# Reading a minibinder interface through its substitutions

The target is a bacterial UPF0033 domain-containing protein: MSREIRVDKILDVKGLSCPGPTVLTMKALEGMKKGKVLQVIANDTSTRLAIPSLCMNTGYELLEFREDEGTLYFFIKS

The starting minibinder, 79 residues long: PRFPLPFNRIMARGYRRLKRAKSKEEARRIHREAKRKLRRALRRQLRLNGPSKAKAIRDLAANNSALIDYLFERVKERL

Co-folded model of the target and the binder:
Amino acid sequence: MSREIRVDKILDVKGLSCPGPTVLTMKALEGMKKGKVLQVIANDTSTRLAIPSLCMNTGYELLEFREDEGTLYFFIKS
Amino acid sequence: PRFPLPFNRIMARGYRRLKRAKSKEEARRIHREAKRKLRRALRRQLRLNGPSKAKAIRDLAANNSALIDYLFERVKERL
């Protein structure tokens, strides 16, 4: 795949359910310098809607979403 | 992609207003209003969409409720 996004921080929230992944994603983004990339790795199905909604509501840019065998990957510009 | 449920509008406004709050009392008022609106929107959306969408609607409402609680605590700490 030609989609190579450089990642500055990885937040692994697999095994956590609503609302844990969303709150931790917000906390991680607030702790990052602007213009960096956070990769969020989740497997709670609610994140498919919740994390894009977080980005829309806060203004953080969702660069890419990938889904593979039940694991969800979000790439967010801080 | 956009999600058309009212939770996004409630959250976006609550987020912006909390970040601009000038006192703990103002922040508490904004927080209470946002939570009340989220509860009302949740009840309305569950009624309008039937049981097949209930989990998704509850999860999104819970995510927004927790996020507004987190922001409220962060704002209180600054004020």

The site is mostly helical, spanning target residues from Thr22 to Glu30 and from Ser46 to Thr58, with Cys18 and Pro19 in a loop. The binder meets it mainly through helices 1 and 3.

Every structure and binding verdict here comes from computation rather than experiment. Each step modifies the best design so far, called the reference, and its substitutions carry forward only if the variant replaces that reference.

## 1. Y15N and L67F

Problem: Do Y15N and L67F make the binder bind better?

Solution: No, predicted binding is far worse. In the reference, Tyr15 on helix 1 rests against target Met26 and Thr58, and Leu67 on helix 3 against Met26 and Leu54. The variant cannot be placed reliably, and either substitution could be responsible.

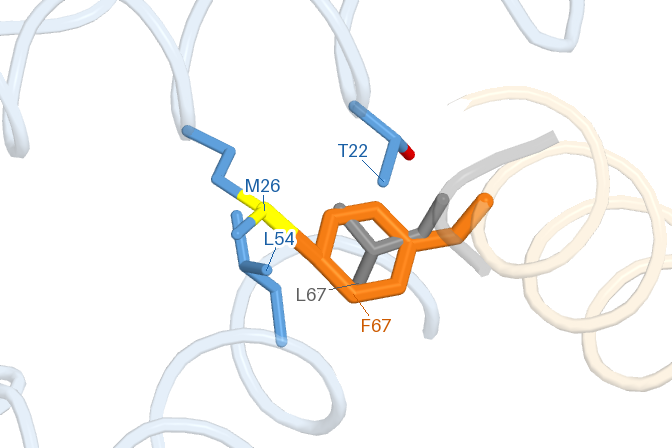
L67F beside target Thr22, Met26 and Leu54, with the old side chain gray, the new orange and target residues blue. In every panel, a dashed line is a polar contact in that particular model; a bond that most other predictions lack is treated as absent in the text.

## 2. D59L and N63F

Problem: How would D59L and N63F change the interaction?

Solution: They are predicted to weaken it greatly, leaving no dependable bound arrangement. On helix 3, Asp59 meets target Cys18 and Ser46, while Asn63 hydrogen-bonds to target Thr22. A phenylalanine side chain cannot supply that bond.

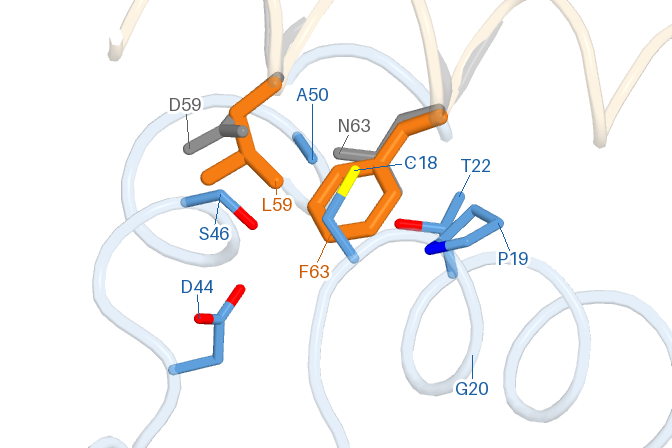
N63F and D59L overlaid on the reference pose, near target Cys18, Thr22 and Ser46.

## 3. N63H and L79N

Problem: Can N63H and L79N be regarded as beneficial?

Solution: Yes, the predicted benefit is large, and this becomes the reference. His63 keeps asparagine's packing and its bond to target Thr22, adding a hydrogen bond to Ser46. Binder Asn8 also gains packing against target Asn57. Loop position 79 makes no lasting contact either way, so His63 seems the likelier contributor.

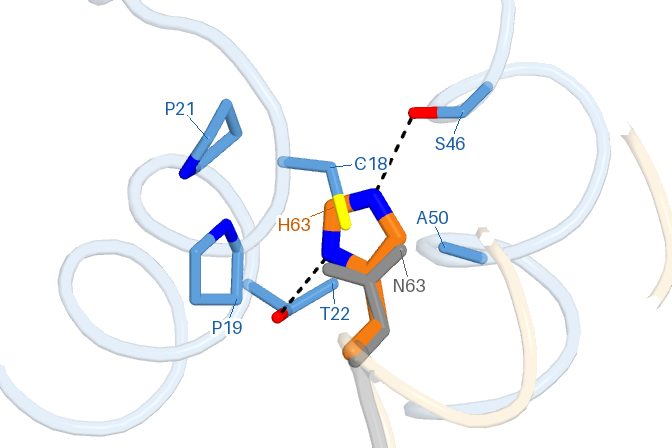
N63H among target Cys18, Pro19, Thr22, Ser46 and Ala50.

## 4. R2L and N64T

Problem: Does the R2L/N64T variant retain less affinity than the reference?

Solution: Yes, much less is predicted. Loop residue Leu2 now grazes target Leu49, but Thr64 loses asparagine's light touch on Ser53 and Asn57. Binder Ala12 and Tyr15 also lose packing. Threonine branches close to the backbone, which may unsettle helix 3.

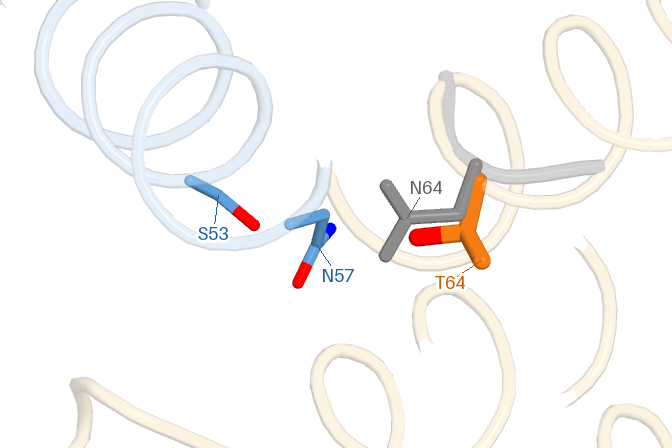
N64T near target Ser53 and Asn57.

## 5. Y15Q and Y70W

Problem: Do Y15Q and Y70W improve binding?

Solution: No, modelled binding is worse. Tyr70 on helix 3 lies across target Val23, Met26, Lys27 and Glu30, hydrogen-bonding to the last. Tryptophan keeps only the Met26 and Glu30 packing. Gln15 trades tyrosine's packing for a bond to the backbone of target Asn57, and binder Asn8 loses its bond to Ser53.

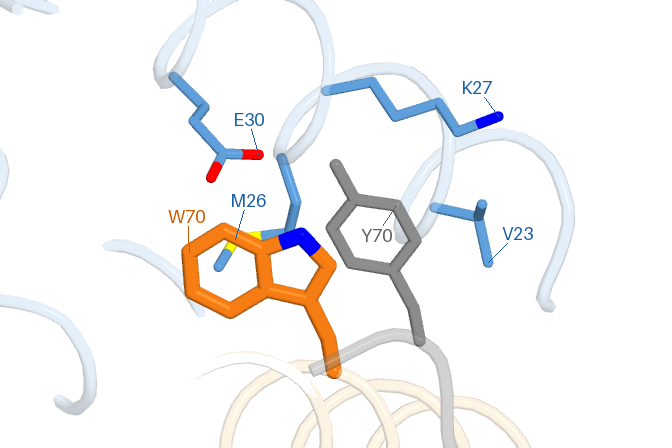
Y70W with target Val23, Met26, Lys27 and Glu30.

## 6. L5Q and A66F

Problem: What would L5Q and A66F do to the interaction?

Solution: They would weaken it sharply, by prediction. Phe66 on helix 3 keeps alanine's contact with target Pro19 and adds Val23, although binder Asn8 loses its Asn57 packing. Position 5 on helix 1 has no persistent contact before or after. These contacts do not explain so large a drop.

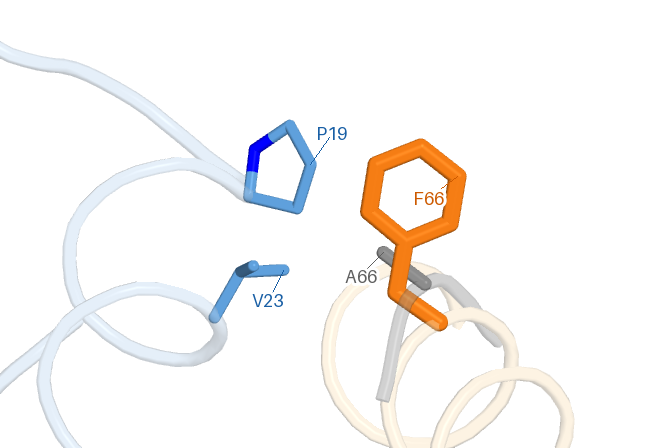
A66F beside target Pro19 and Val23.

## 7. A62V and A66L

Problem: Are A62V and A66L beneficial for engaging the target?

Solution: No, they are computed to be highly detrimental, and the binder's placement becomes uncertain. Ala62 skims target Cys18 and Pro19, and Ala66 sits against Pro19. Helix 3 may pass too close to this loop to welcome larger side chains.

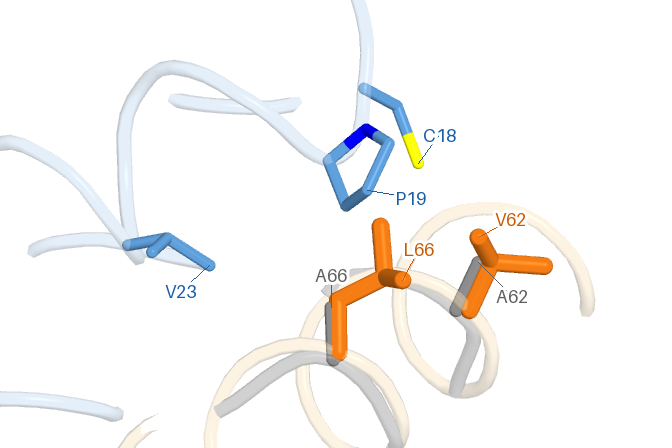
A66L and A62V overlaid on the reference pose, near target Cys18, Pro19 and Val23.

## 8. R2F and D59Y

Problem: Does the R2F/D59Y variant hold less affinity than the reference?

Solution: Yes, far less is expected, and no convincing complex emerges. Arg2 has no stable target contact, whereas Asp59 lies against target Ser46. Crowding by tyrosine there is one possible cause.

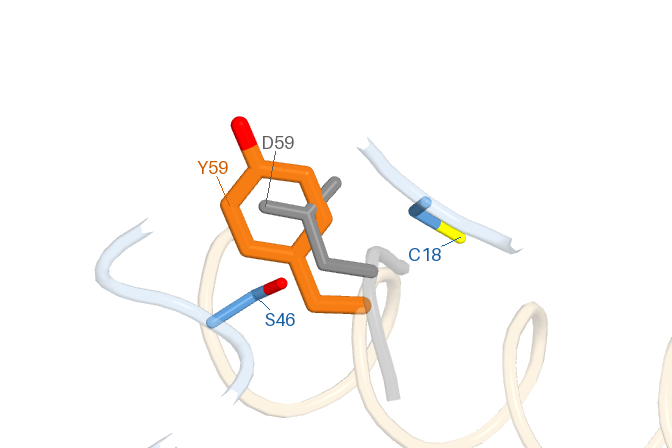
D59Y near target Cys18 and Ser46.

## 9. A12R and N64L

Problem: Do A12R and N64L make the binder bind better?

Solution: Yes, predicted binding rises greatly, giving a new reference. Where Ala12 on helix 1 touches target Asn57, the longer arginine hydrogen-bonds to the backbone of Met56. Leu64, like asparagine, only brushes target Ser53 and Asn57, but may steady helix 3. Binder Leu60 and Leu67 gain packing while Asn8 and Tyr15 lose some. Neither substitution can be credited alone.

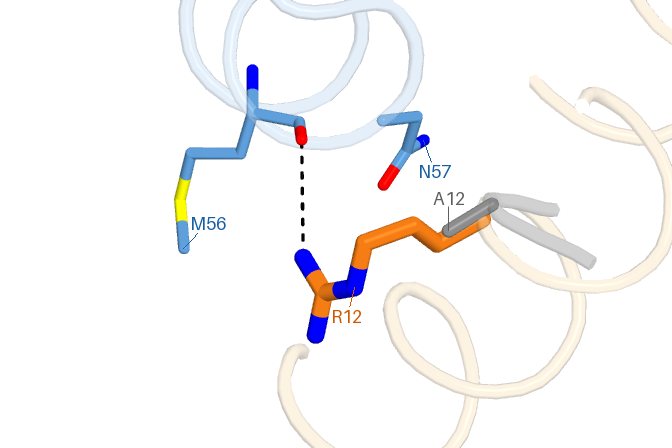
A12R beside target Met56 and Asn57.

## 10. Y15S and L60P

Problem: How would Y15S and L60P change the interaction?

Solution: They are expected to weaken it severely, with no trustworthy placement. Tyr15 contacts target Thr58, and Leu60 covers target Leu49 and Ala50. Serine offers little packing surface, and proline probably disrupts helix 3.

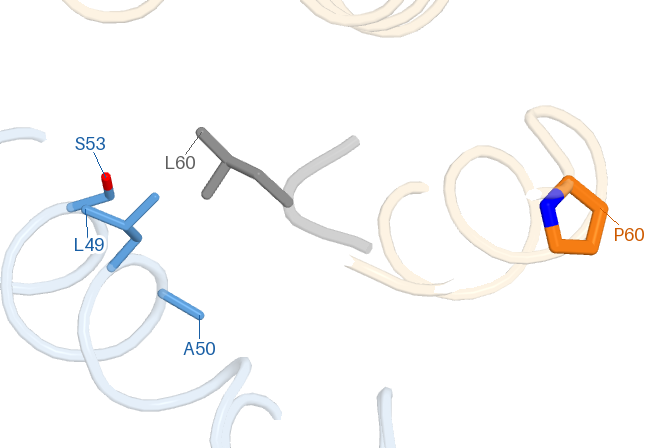
L60P overlaid on the reference pose, near target Leu49, Ala50 and Ser53.

## 11. M11L and L64V

Problem: Can M11L and L64V be considered beneficial?

Solution: No, the prediction is strongly unfavorable. Leu11 on helix 1 keeps methionine's contact with target Asn57, but Val64 loses leucine's faint contacts. Binder Arg12 loses its bond to Met56, and binder Phe3 and Leu60 lose packing. Valine branches like the threonine of step 4, suggesting a similar cost to the helix.

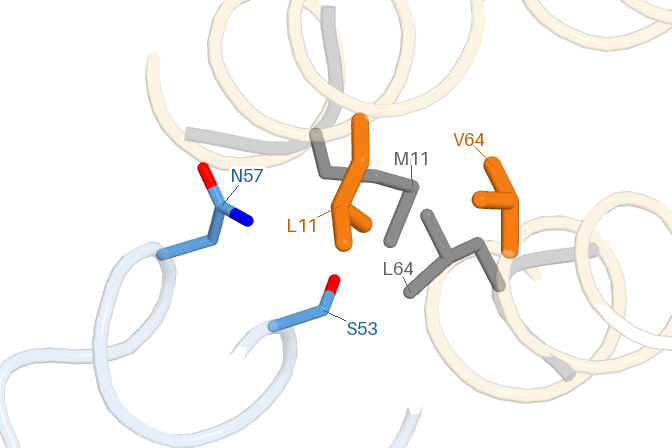
M11L and L64V with target Ser53 and Asn57.

## 12. D59Q and Y70N

Problem: Does the D59Q/Y70N variant retain less affinity?

Solution: Yes, computed affinity falls steeply, and the binding arrangement is unresolved. Gln59 removes a charge beside target Ser46. Asn70 is probably too short to reproduce tyrosine's broad packing and its bond to target Glu30.

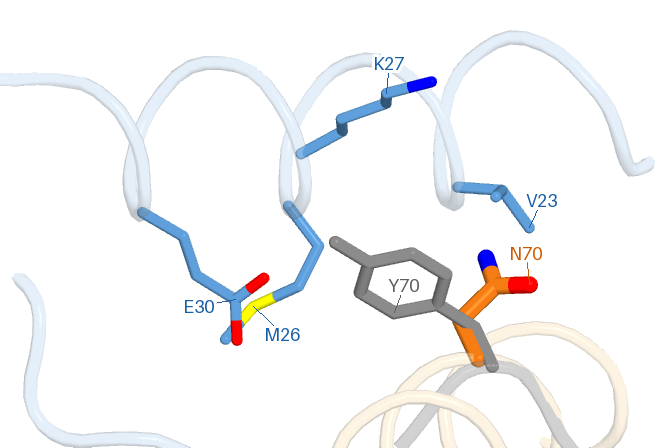
Y70N overlaid on the reference pose, near target Val23, Met26, Lys27 and Glu30.

## 13. A66L and L67V

Problem: Do A66L and L67V improve binding?

Solution: No, predicted binding is much worse, with no reliable complex to inspect. Leucine adds bulk where Ala66 meets target Pro19, while valine shortens the side chain that reaches target Thr22, Met26 and Leu54. Either could spoil the fit.

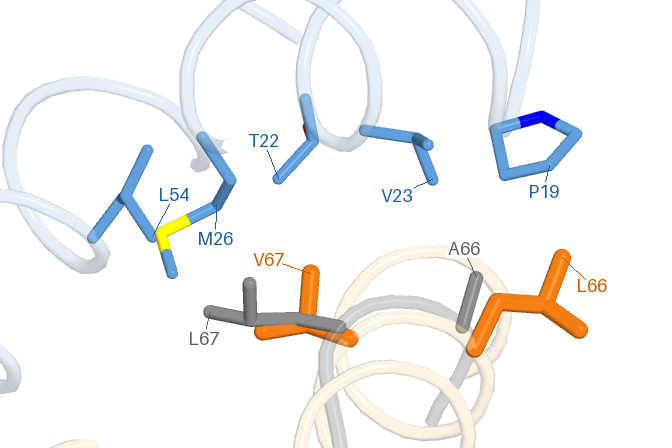
L67V and A66L among target Pro19, Thr22, Met26 and Leu54.

## 14. M11S and L67Y

Problem: How would M11S and L67Y affect the interaction?

Solution: They would greatly weaken the modelled interaction. Tyr67 keeps target Leu54 but exchanges Thr22 and Met26 for Asn57 and Thr58, and binder Leu71 also leaves Met26. Ser11 replaces packing against Asn57 with a hydrogen bond, which may not repay the lost nonpolar contact.

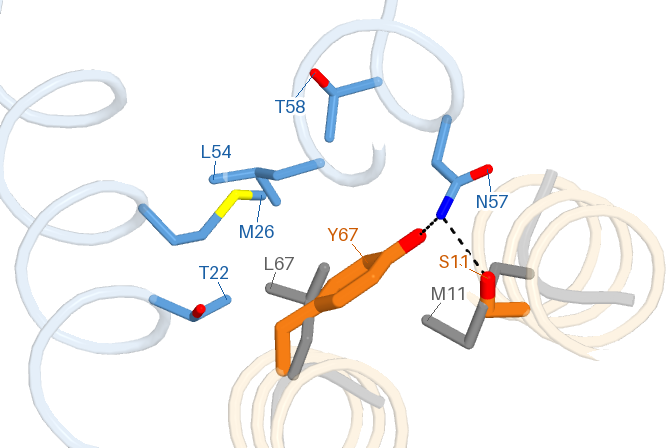
L67Y and M11S among target Thr22, Met26, Leu54, Asn57 and Thr58.

## 15. L60F and H63N

Problem: Are L60F and H63N beneficial for engaging the target?

Solution: Yes, they are predicted to help, and the variant becomes the reference. Phe60 keeps target Leu49 and Ala50 and extends to Ser53, plausibly thanks to its broad ring. Asn63 now bonds to both target Thr22 and Ser46, so that bridge does not require histidine. Binder Asn8 gains packing and a hydrogen bond with Asn57.

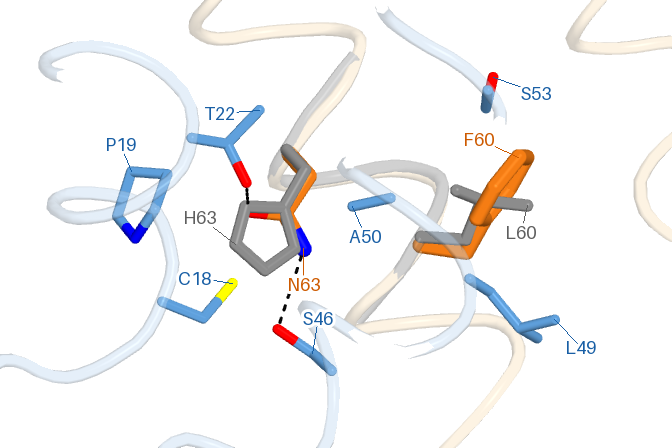
H63N and L60F with target Thr22, Ser46, Leu49, Ala50 and Ser53.

## 16. F60H and N63H

Problem: Does the F60H/N63H variant hold less affinity than the reference?

Solution: Yes, far less is predicted. His60 keeps target Leu49 but loses Ala50 and Ser53, and binder Leu67 leaves target Leu54. His63 preserves asparagine's contacts, so suspicion falls on the smaller, more polar ring at 60.

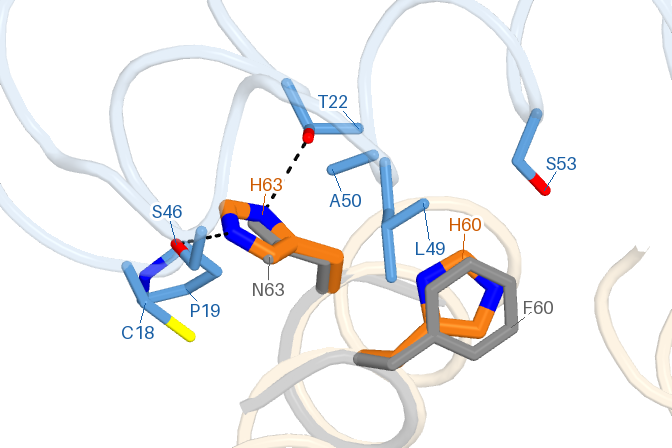
N63H and F60H with target Thr22, Ser46, Leu49, Ala50 and Ser53.

## 17. M11L and N63Y

Problem: Do M11L and N63Y make the binder bind better?

Solution: No, expected binding is far worse. Leu11 still meets target Asn57. Tyr63 leaves target Cys18 and Pro19 and gives up the Thr22 and Ser46 bonds, bonding instead to Ser53 and the backbones of Ala50 and Leu54. It seems too large for the original niche.

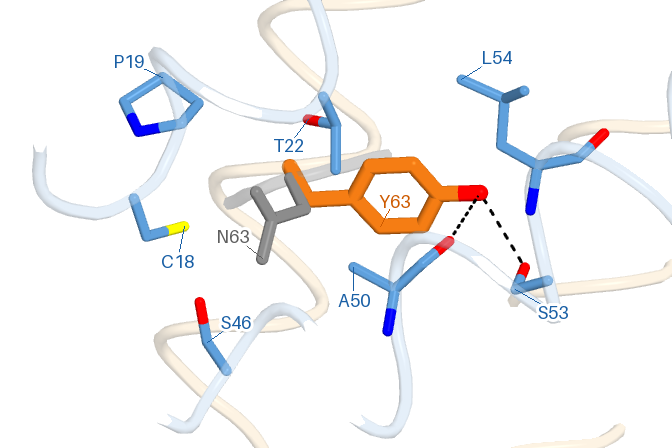
N63Y among target Cys18, Pro19, Thr22, Ser46, Ala50, Ser53 and Leu54.

## What this target wants

The best design is that of step 15, predicted to bind far better than the start. It carries A12R, L60F, N64L and L79N: PRFPLPFNRIMRRGYRRLKRAKSKEEARRIHREAKRKLRRALRRQLRLNGPSKAKAIRDFAANLSALIDYLFERVKERN

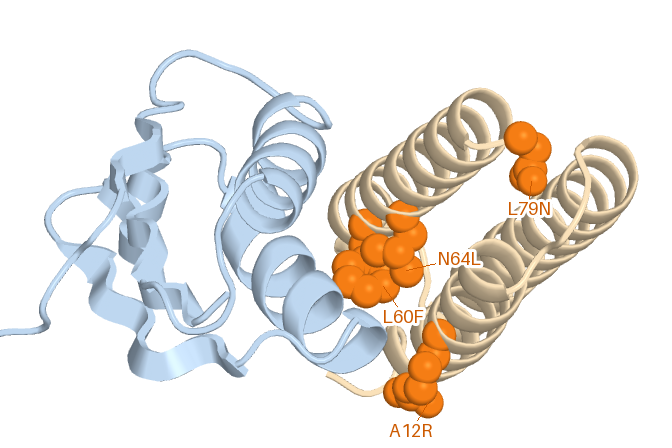
The final complex, with the target pale blue, the binder pale orange and side chains that differ from the start as orange spheres.

Because the substitutions come in pairs, preferences at single positions are inferences. On binder helix 3, the predictions favor a large nonpolar residue at 60, over target Leu49 and Ala50, and asparagine or histidine at 63, bridging target Thr22 and Ser46. They favor keeping Asp59 beside Ser46, alanines at 62 and 66 facing Pro19, leucine at 64, and Leu67 against target Met26 and Leu54. Binder Tyr70 and Arg74 engage target Glu30 through a hydrogen bond and a salt bridge, respectively.

On helix 1, the favored arrangement gathers Asn8, Met11 and Arg12 around target Asn57, with Tyr15 against Thr58. In the final model, Arg12 rests against Asn57 rather than bonding to Met56. Binder loop residues Pro1 and Phe3 cover target Leu49.

The predictions argue against extra bulk at 59, 62 and 66, proline or histidine at 60, phenylalanine or tyrosine at 63, threonine or valine at 64, and the replacements tried for Met11, Tyr15, Leu67 and Tyr70.